A binder for this site on a TusA family sulfurtransferase from Candidatus Acidulodesulfobacterales faces a problem of mixed chemistry. Acidic and basic side chains lie among small nonpolar patches on strands and loops, so a group that complements one neighbour may repel another or bury it without a partner.

Target sequence: MAEEKDLENEKPDEILDVVGEVCPNTELMAEKKLSKMKVGQVLEVYTDHEAAIENSFPSMLNKLKYPYYVIKTGPRKYTLKIRKTS

The binder is an antibody Fv, with its heavy chain (HC) and light chain (LC) each numbered sequentially. Residues without a chain label belong to the target.

Starting design: VH: EVQLVESGGGLVKPGGSLRLSCAASGFTFSSSEINWVRQAPGKGLEWVGRIGSKSSGSPTDYAAPVKGRFTISRDDSKNTLYLQMNSLKSEDTAVYYCTTLLYDTDGLRPFDYWGQGTLVTVSS VL: QSVLTQPPSVSGAPGQRVTISCTGSSSNIEAYDVVYWYQQLPGTAPKLIIYGDNRRLSGVPDRFSASKSGPSASLAITGLQAEDEADYYCQSYDESLDDEMVFGTGTKVTVL

The two are predicted to dock like this:
């Protein structure tokens, strides 16, 4: 898993709110957003879906080789930071 | 415009019951986690409980002092949150707020929203 | 039952820096990645102003900052102004209590 701690406080270039969504929609919406972003940019994603944080996002981002960092902001509250590197 | 409006507060004797409502508008209610927070007059904030989003199965959690006496529910068709309070005690006297944290797609940061509060007084 | 400890009050002259401590434990502040800070002006509902390390909500000036270390957190206000006079609460969750939300005891900030 490619986590990058420096992402935690980096200002995002784009935001995606997928609170209330479930897999596979969570990671598919993020992948679509990332495909339209420029290399080097940071996407900040909000989700309440634990399965997406535990499985779907890591799986997708590891295949893309995009660094990411997960912040648990509370119970069922997650902020995911992703750097588009390619 | 996002709004939360509490209602149903009033004076009740110990052992009595009240039902509070929180009417919501301006956001997708079913996708939200909503919390009840209370504040006794001249005192600090105290969490009462929460109900999660519909996609999470609407799970409820309660603070220890109210567990077993209070029940949180949501009616997504009416965009309304409820707090059923039973076996009320004098220490339940407080202003009760409903509150949620929403993400604004036009901004880079979330916003929290609170109702104006509704006063519950438990006194003999 | 779980509570985060804050000083009851702090004060400073206009332009000064004040800090508000928030002390918790291994089951709350230390167990979660972020601490939330609320401002409550007299006669109003609380308002979230900052969470985590300097994730300020819209309209909150950069003279407000926050940090946490281990079981403790801190809010700092630099360039203190009259409108900063309010009650401030920290907030975390407690994993030993099924992730209950827990608030601090509250701190009144007075501008001299």
């Amino acid at each position: 898993m490619a986590e990058e701690k420096d992402l935690e406080n980096e200002k995002p270039d784009e935001i995606l709110d997928v609170v209330g969504e479930v897999c596979p929609n969570t990671e598919l919406m993020a992948e679509k957003k990332l495909s339209k972003m420029k290399v080097g940019q940071v996407l900040e994603v909000y989700t309440d879906h634990e399965a997406a944080i535990e499985n779907s996002f890591p799986s997708m981002l590891n295949k893309l080789k995009y660094p990411y960092y997960v912040i648990k902001t509370g119970p069922r509250k997650y902020t995911l930071k992703i750097r588009k590197t390619s | 415009e996002v709004q939360l409006v509490e209602s149903g507060g009033g004076l009740v004797k110990p052992g009595g019951s009240l039902r509070l409502s929180c009417a919501a508008s301006g956001f997708t209610f079913s996708s939200s986690e909503i919390n009840w927070v209370r504040q006794a007059p001249g005192k600090g904030l105290e969490w009462v409980g929460r109900i999660g989003s519909k996609s999470s199965g609407s799970p409820t959690d309660y603070a220890a002092p109210v567990k077993g006496r209070f029940t949180i529910s949501r009616d997504d068709s009416k965009n309304t949150l409820y707090l059923q309070m039973n076996s009320l005690k004098s220490e339940d006297t407080a202003v009760y707020y409903c509150t949620t944290l929403l993400y604004d797609t036009d901004g880079l940061r979330p916003f929290d929203y609170w109702g104006q509060g509704t006063l519950v007084t438990v006194s003999s | 039952q779980s509570v985060l400890t804050q000083p009851p009050s702090v004060s400073g002259a206009p332009g000064q820096r004040v800090t508000i401590s928030c002390t918790g434990s291994s089951s709350n502040i230390e167990a979660y990645d972020v601490v939330y800070w609320y401002q409550q002006l007299p006669g109003t509902a609380p308002k979230l102003i900052i969470y985590g390390d300097n994730r300020r909500l819209s309209g909150v000036p950069d003279r407000f900052s926050a940090s946490k270390s281990g079981p403790s957190a801190s809010l700092a206000i630099t360039g203190l102004q009259a409108e900063d006079e309010a009650d401030y609460y920290c907030q975390s969750y407690d994993e030993s209590l099924d992730d209950e939300m827990v608030f601090g005891t509250g701190t009144k900030v007075t501008v001299l």

All structures and binding effects here are model predictions, and experiments might show otherwise. Each trial is compared with the parent sequence, the best design up to that point.

## Trial 1: LC 34

With tyrosine in place of LC Val34, the predicted effect is negative. The valine, in CDR-L1, rests against Thr73 on a target strand, whereas the variant has no reliable binding pose. An aromatic ring may be too bulky for this spot.

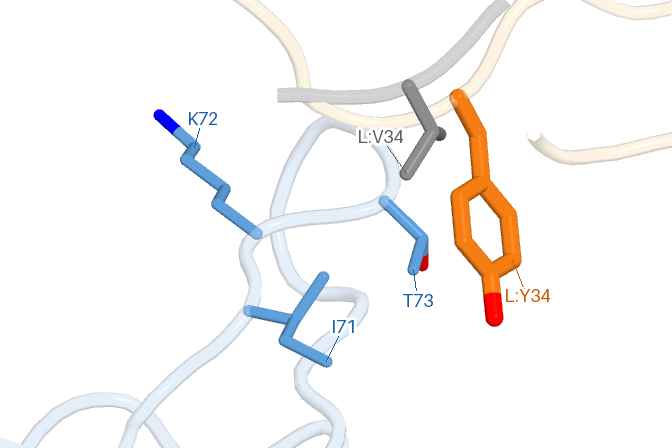
Tyrosine in place of LC Val34 near Ile71, Lys72 and Thr73, with the old side chain gray, the new one orange and the target blue. Each close-up shows one of several predicted models, with close polar atoms joined by dashes; only those that persist from model to model count as bonds in the text.

## Trial 2: LC 34, 36 and 99

Asparagine in place of LC Val34, histidine in place of LC Tyr36 and valine in place of LC Asp99 have a negative predicted effect. In the parent sequence, LC Val34 and LC Tyr36 lie against Thr73, the tyrosine also hydrogen bonding to its backbone, and LC Asp99 meets Pro75. The variant cannot be placed with confidence, and the loss cannot be assigned to one replacement.

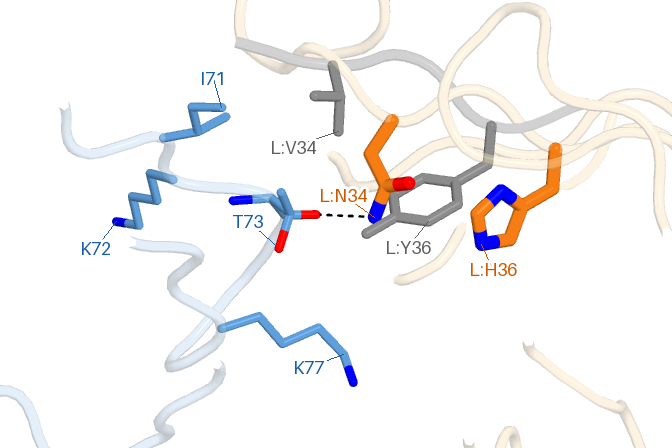
Asparagine in place of LC Val34 and histidine in place of LC Tyr36, with Ile71, Lys72, Thr73 and Lys77.

## Trial 3: HC 34 and LC 95

The predicted effect of methionine in place of HC Ile34 and lysine in place of LC Glu95 is positive, and both are carried forward. Neither old residue holds a steady contact, nor does the methionine, while the lysine approaches the like charge of Lys72. Elsewhere, HC Asp104 settles against Asp17, HC Pro110 meets Tyr46 and HC Arg109 nears Lys81. The replaced residues' own contacts do not explain the gain, which may come from a repositioned CDR-H3.

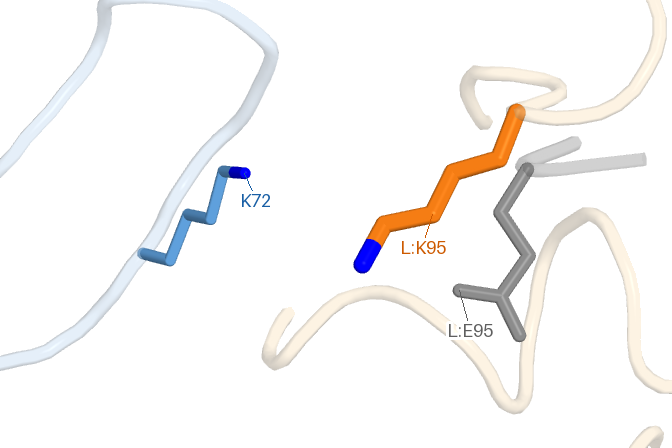
Lysine in place of LC Glu95, with Lys72.

## Trial 4: HC 109

Glycine in place of HC Arg109 has a negative predicted effect. This CDR-H3 arginine forms a salt bridge with Glu44, though it also sits near Lys81; glycine makes no lasting contact. HC Pro110 leaves Tyr46, HC Asp104 leaves Asp17 and LC Tyr32 leaves Lys72. New packing by HC Arg50 on Pro75 and HC Thr105 on Asp17 apparently does not compensate.

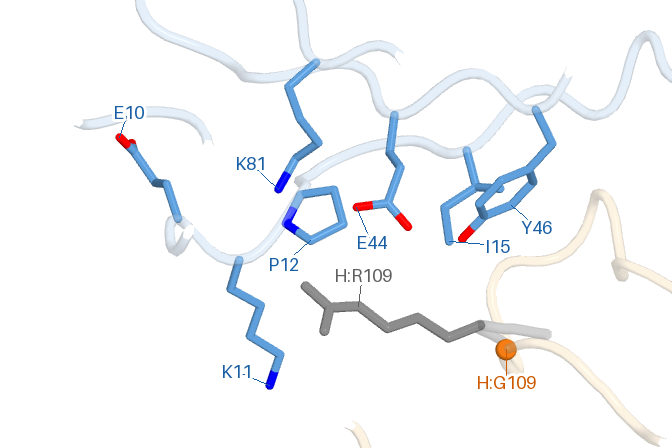
Glycine in place of HC Arg109, with target residues including Ile15, Glu44, Tyr46 and Lys81.

## Trial 5: HC 103 and LC 55

For threonine in place of HC Tyr103 and tyrosine in place of LC Arg55, the predicted effect is neutral, and the parent sequence stays. The HC tyrosine covers Asp17, Val19 and Tyr46; threonine keeps the Tyr46 contact and hydrogen bonds to Asp17. The new LC tyrosine preserves a hydrogen bond to the Glu8 backbone and packs against Ile71, giving up both the Glu44 salt bridge and the like charge near Lys81. CDR-L1 contacts with Lys72 also lapse. Gains and losses may roughly cancel.

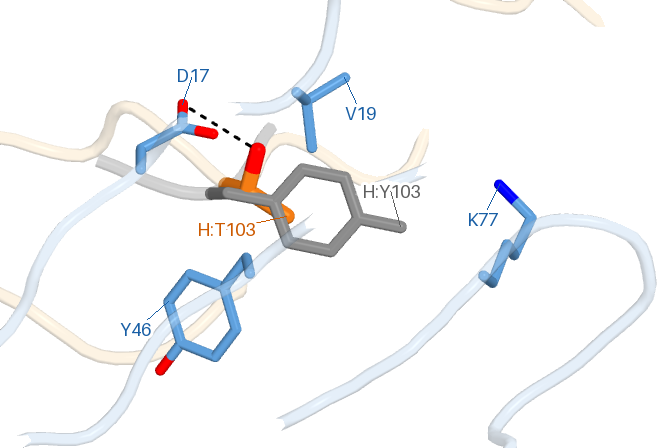
Threonine in place of HC Tyr103, with Asp17, Val19, Tyr46 and Lys77.

## Trial 6: HC 31, HC 103 and LC 53

Aspartate in place of HC Ser31, glutamine in place of HC Tyr103 and tyrosine in place of LC Asp53 give a strongly negative predicted effect. No dependable pose emerges. The serine only grazes Val19 and the LC aspartate sits near the like-charged Glu8, so losing the broad contact of HC Tyr103 is a plausible, unisolated cause.

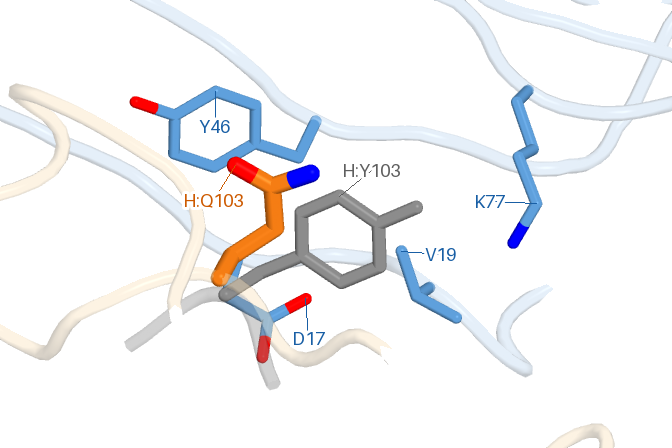
Glutamine in place of HC Tyr103, laid onto the earlier design's pose, with Asp17, Val19, Tyr46 and Lys77.

## Trial 7: HC 56

With tyrosine in place of HC Ser56, the predicted effect is positive, and the variant becomes the parent sequence. The CDR-H2 serine has no stable contact. Tyrosine reaches two target loops, packing against Asp48 and Arg76 and hydrogen bonding to His49 and the Asp48 backbone. The larger side chain seems to occupy surface that serine leaves unused.

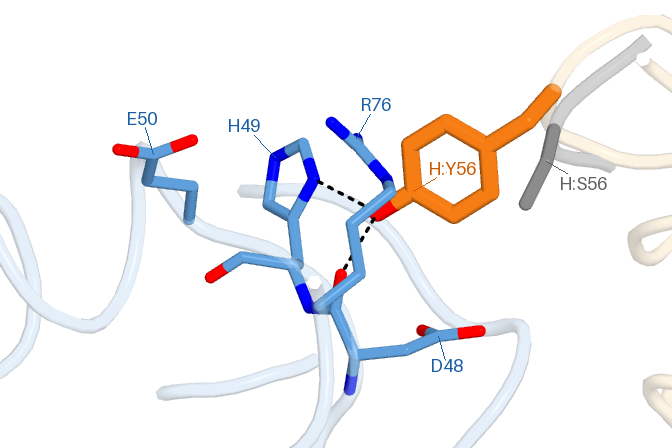
Tyrosine in place of HC Ser56, with Asp48, His49, Glu50 and Arg76.

## Trial 8: LC 101

The predicted effect is negative for alanine in place of LC Met101. Neither side chain holds on to the target from this CDR-L3 position. Yet LC Tyr32 loses Lys72 and Pro75, and LC Asp33 loses its backbone hydrogen bond with Lys72, while HC Arg50 gains Pro75. Methionine may support the neighbouring loops from within the binder.

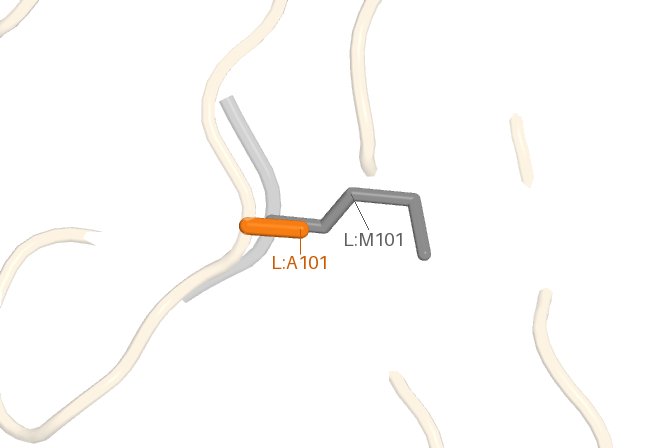
Alanine in place of LC Met101, with no target residue close enough to draw.

## Trial 9: HC 56 and LC 93

Histidine in place of HC Tyr56, together with glutamate in place of LC Tyr93, has a large negative predicted effect. The pose becomes uncertain. The parent's tyrosines flank one target turn, the HC ring meeting Arg76 and the LC ring Gly74, Pro75 and Lys77. Smaller, more polar side chains may cover it poorly, though either replacement could be responsible.

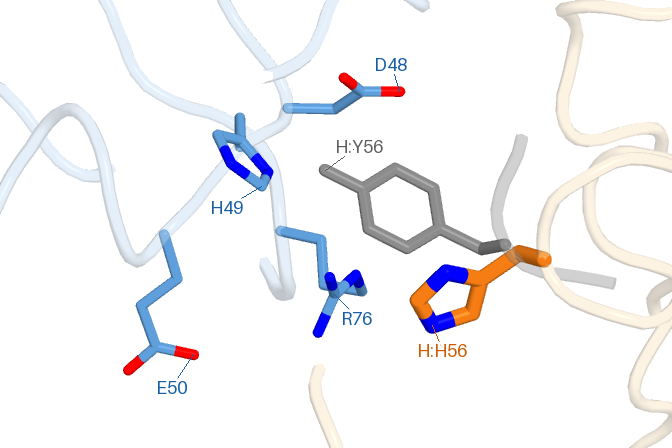
Histidine in place of HC Tyr56, laid onto the earlier design's pose, with Asp48, His49, Glu50 and Arg76.

## Trial 10: HC 31, HC 105 and LC 32

With histidine in place of HC Ser31, valine in place of HC Thr105 and arginine in place of LC Tyr32, the predicted effect is strongly negative. The old HC residues merely brush Val19 and Asp17, respectively, but LC Tyr32 lies across Lys72, Gly74 and Pro75. Exchanging that ring for a positive charge near a lysine could contribute, although the variant yields no trustworthy pose to examine.

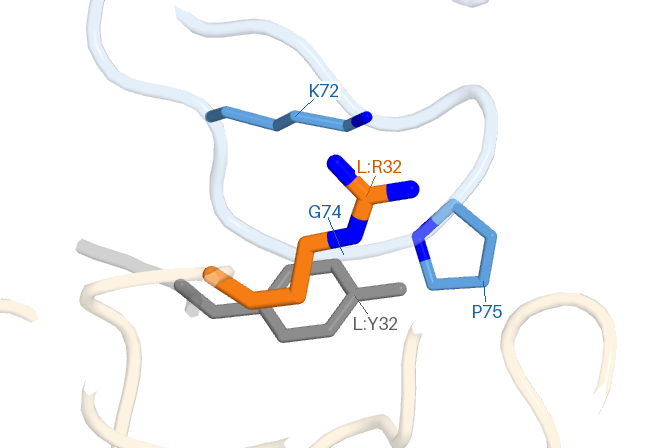
Arginine in place of LC Tyr32, laid onto the earlier design's pose, with Lys72, Gly74 and Pro75.

## Trial 11: HC 31, 109 and 110

Asparagine in place of HC Ser31, glycine in place of HC Arg109 and alanine in place of HC Pro110 produce a large negative predicted effect. In this parent the serine and arginine touch the target only lightly, while the proline sits against Tyr46. The variant has no settled pose. Glycine next to alanine may leave CDR-H3 too flexible without the proline's ring.

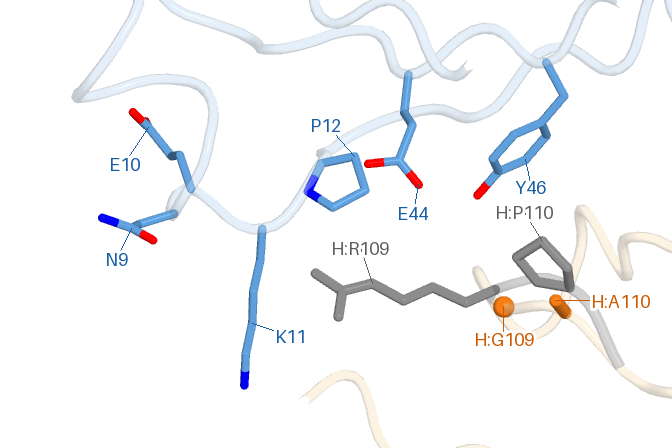
Glycine in place of HC Arg109 and alanine in place of HC Pro110, with target residues including Pro12, Glu44 and Tyr46.

## Trial 12: HC 107 and LC 99

The predicted effect of tyrosine in place of HC Gly107 and phenylalanine in place of LC Asp99 is strongly negative. The glycine skims Ile15, the tyrosine finds no steady partner, and phenylalanine meets Pro75 as aspartate does. HC Leu108 gains Ile15, HC Tyr56 gains a hydrogen bond to Asp48, and LC Lys95 leaves Lys72. These contacts do not account for the loss.

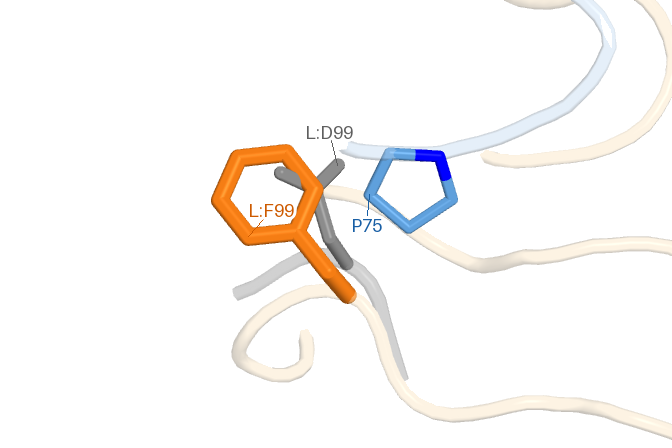
Phenylalanine in place of LC Asp99, with Pro75.

## Trial 13: HC 56, HC 110 and LC 55

For serine in place of HC Tyr56, alanine in place of HC Pro110 and isoleucine in place of LC Arg55, the predicted effect is large and negative. No convincing pose remains. The replacements undo the gain of trial 7, remove the ring lying against Tyr46 and take away a polar partner for Glu44 and the Glu8 backbone. Their costs may add up.

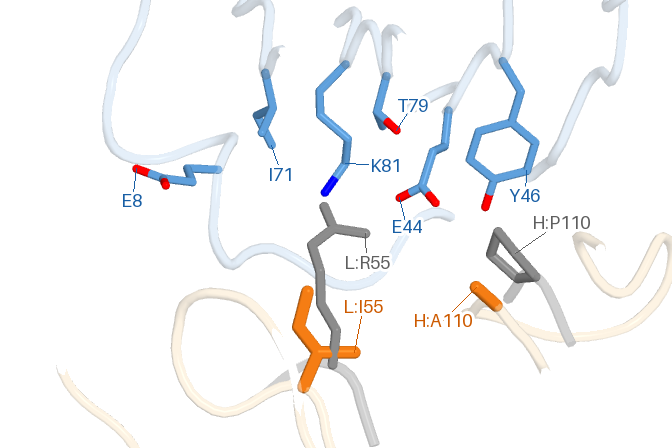
Isoleucine in place of LC Arg55 and alanine in place of HC Pro110, with target residues including Glu8, Glu44, Tyr46 and Lys81.

## Trial 14: HC 56, HC 103 and LC 93

Asparagine in place of HC Tyr56, tryptophan in place of HC Tyr103 and serine in place of LC Tyr93 have a strongly negative predicted effect. The parent's tyrosines cover the Asp48 loop, the Tyr46 patch and the Pro75 turn, respectively. With all of them changed and no reliable pose, this says little about tryptophan alone.

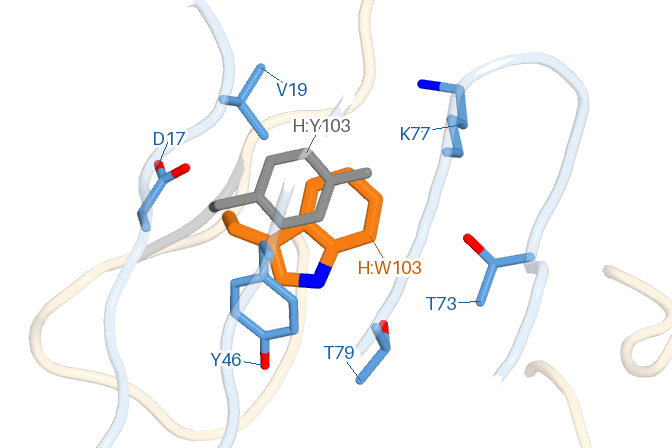
Tryptophan in place of HC Tyr103, with target residues including Asp17, Val19 and Tyr46.

## Trial 15: HC 109

With glycine in place of HC Arg109, now on the parent carrying HC Tyr56, the predicted effect is negative. Here the arginine has only glancing contacts, including Ile15, Glu44 and Tyr46, and glycine keeps faint ones with Ile15 and Tyr46. As in trial 4, HC Pro110 loses its packing on Tyr46, suggesting that loop shape matters more than the salt bridge.

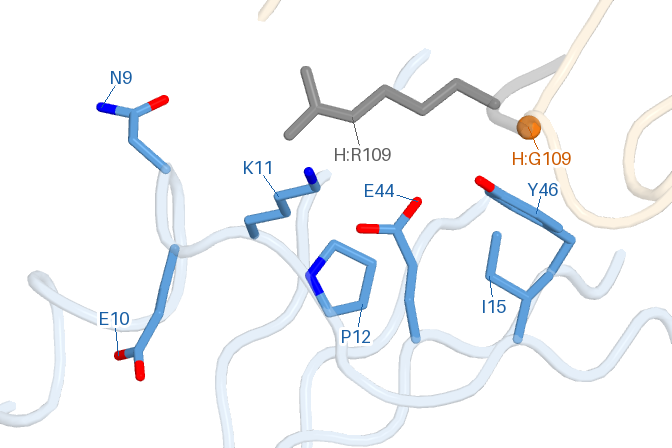
Glycine in place of HC Arg109, with target residues including Ile15, Glu44 and Tyr46.

## Trial 16: HC 56

Leucine in place of HC Tyr56 has a positive predicted effect and is carried forward. It gives up the tyrosine's hydrogen bonds but packs against Asp48, His49 and Arg76. HC Ser53 now hydrogen bonds to Asp48, while Arg76 gains packing from HC Pro59 and a salt bridge from HC Asp61 in the framework. CDR-L1 loses contacts with Lys72 and Pro75. The compact nonpolar side chain may let its neighbours seat better.

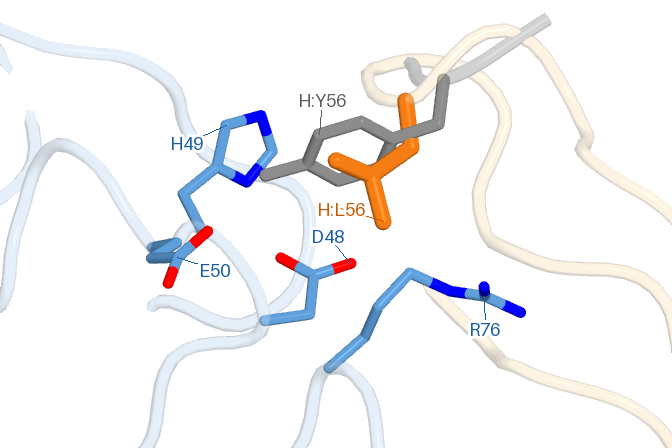
Leucine in place of HC Tyr56, with Asp48, His49, Glu50 and Arg76.

## Trial 17: HC 103

The predicted effect is strongly negative with glycine in place of HC Tyr103. Packing against Asp17, Val19 and Tyr46 disappears, and HC Leu108 leaves Ile15. Since threonine is tolerated in the paired trial 5, the position appears to need a side chain that engages this patch, though not necessarily an aromatic one.

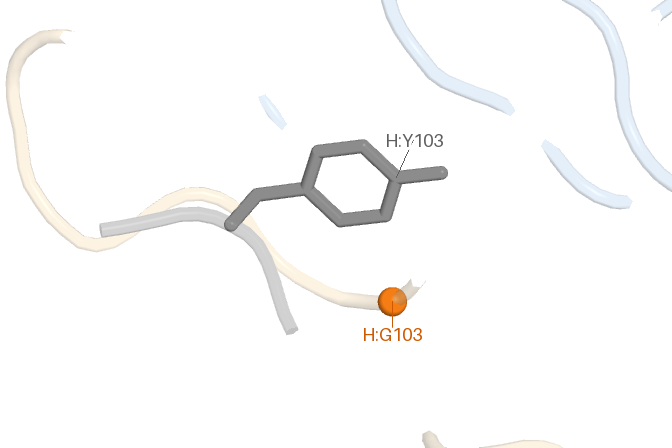
Glycine in place of HC Tyr103, with the old binder laid onto the new pose and no target residue close enough to draw.

## Trial 18: HC 31, 109 and 111

With asparagine in place of HC Ser31, glycine in place of HC Arg109 and lysine in place of HC Phe111, the predicted effect is positive, and all are kept. Asparagine packs against Gly20, which serine only grazes. HC 109 skims Ile15 before and after, and HC 111 has no steady contact either way. HC Ser55 stops packing on Gly20, and HC Leu108 on Ile15. The first two replacements also appear in the unfavorable trial 11, so context evidently matters, and none can be credited alone.

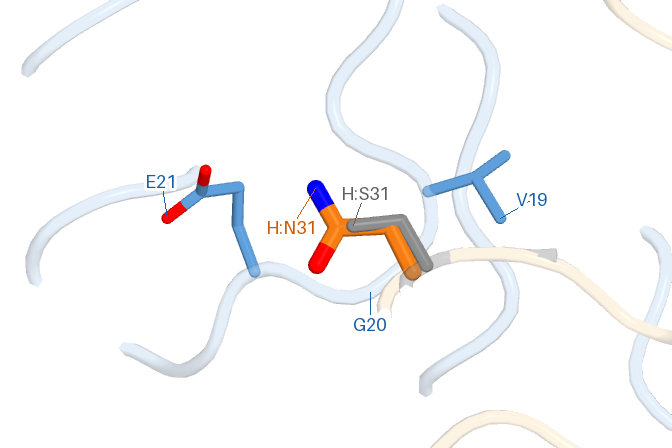
Asparagine in place of HC Ser31, with Val19, Gly20 and Glu21.

## The resulting design

The best design is that of trial 18, predicted to be far better than the start and modelled with a confident interface. It carries HC Asn31, Met34, Leu56, Gly109 and Lys111, and LC Lys95.

Final sequence: VH: EVQLVESGGGLVKPGGSLRLSCAASGFTFSNSEMNWVRQAPGKGLEWVGRIGSKSLGSPTDYAAPVKGRFTISRDDSKNTLYLQMNSLKSEDTAVYYCTTLLYDTDGLGPKDYWGQGTLVTVSS VL: QSVLTQPPSVSGAPGQRVTISCTGSSSNIEAYDVVYWYQQLPGTAPKLIIYGDNRRLSGVPDRFSASKSGPSASLAITGLQAEDEADYYCQSYDKSLDDEMVFGTGTKVTVL

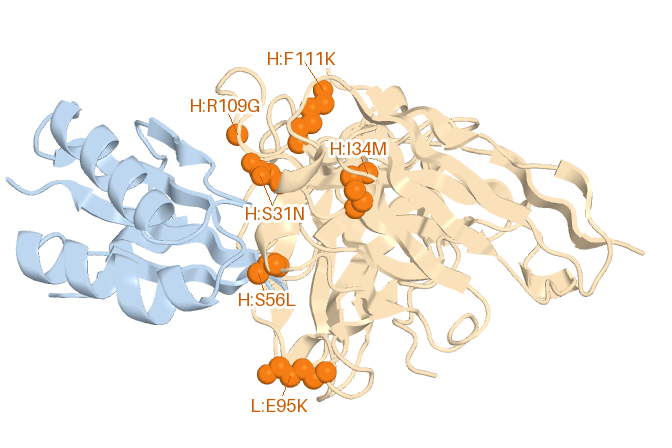
The whole final complex, with the target pale blue, the binder pale orange and side chains that differ from the start as orange spheres.

## What the target wants

The predictions favor covering this charged surface with well-fitted side chains and placing polar partners around them. At HC 56 they prefer leucine to tyrosine, and tyrosine to serine, against Asp48, His49 and Arg76. Nearby, HC Ser53 and HC Ser55 supply hydrogen bonds, and HC Glu33 and HC Asp61 pair with Arg76. The Asp17, Val19 and Tyr46 patch needs a side chain at HC 103, with tyrosine retained and HC Pro110 also against Tyr46.

Along Thr73 to Pro75, the favored arrangement is a small valine at LC 34 among tyrosines at LC 32, 36 and 93, though those tyrosines are only ever replaced in combinations. LC Arg55 pairs with Glu44 but may be exchangeable.

The predictions argue against glycine at HC 103, tyrosine at LC 34, alanine at LC 101, glycine at HC 109 on its own, and replacing several packing residues at once.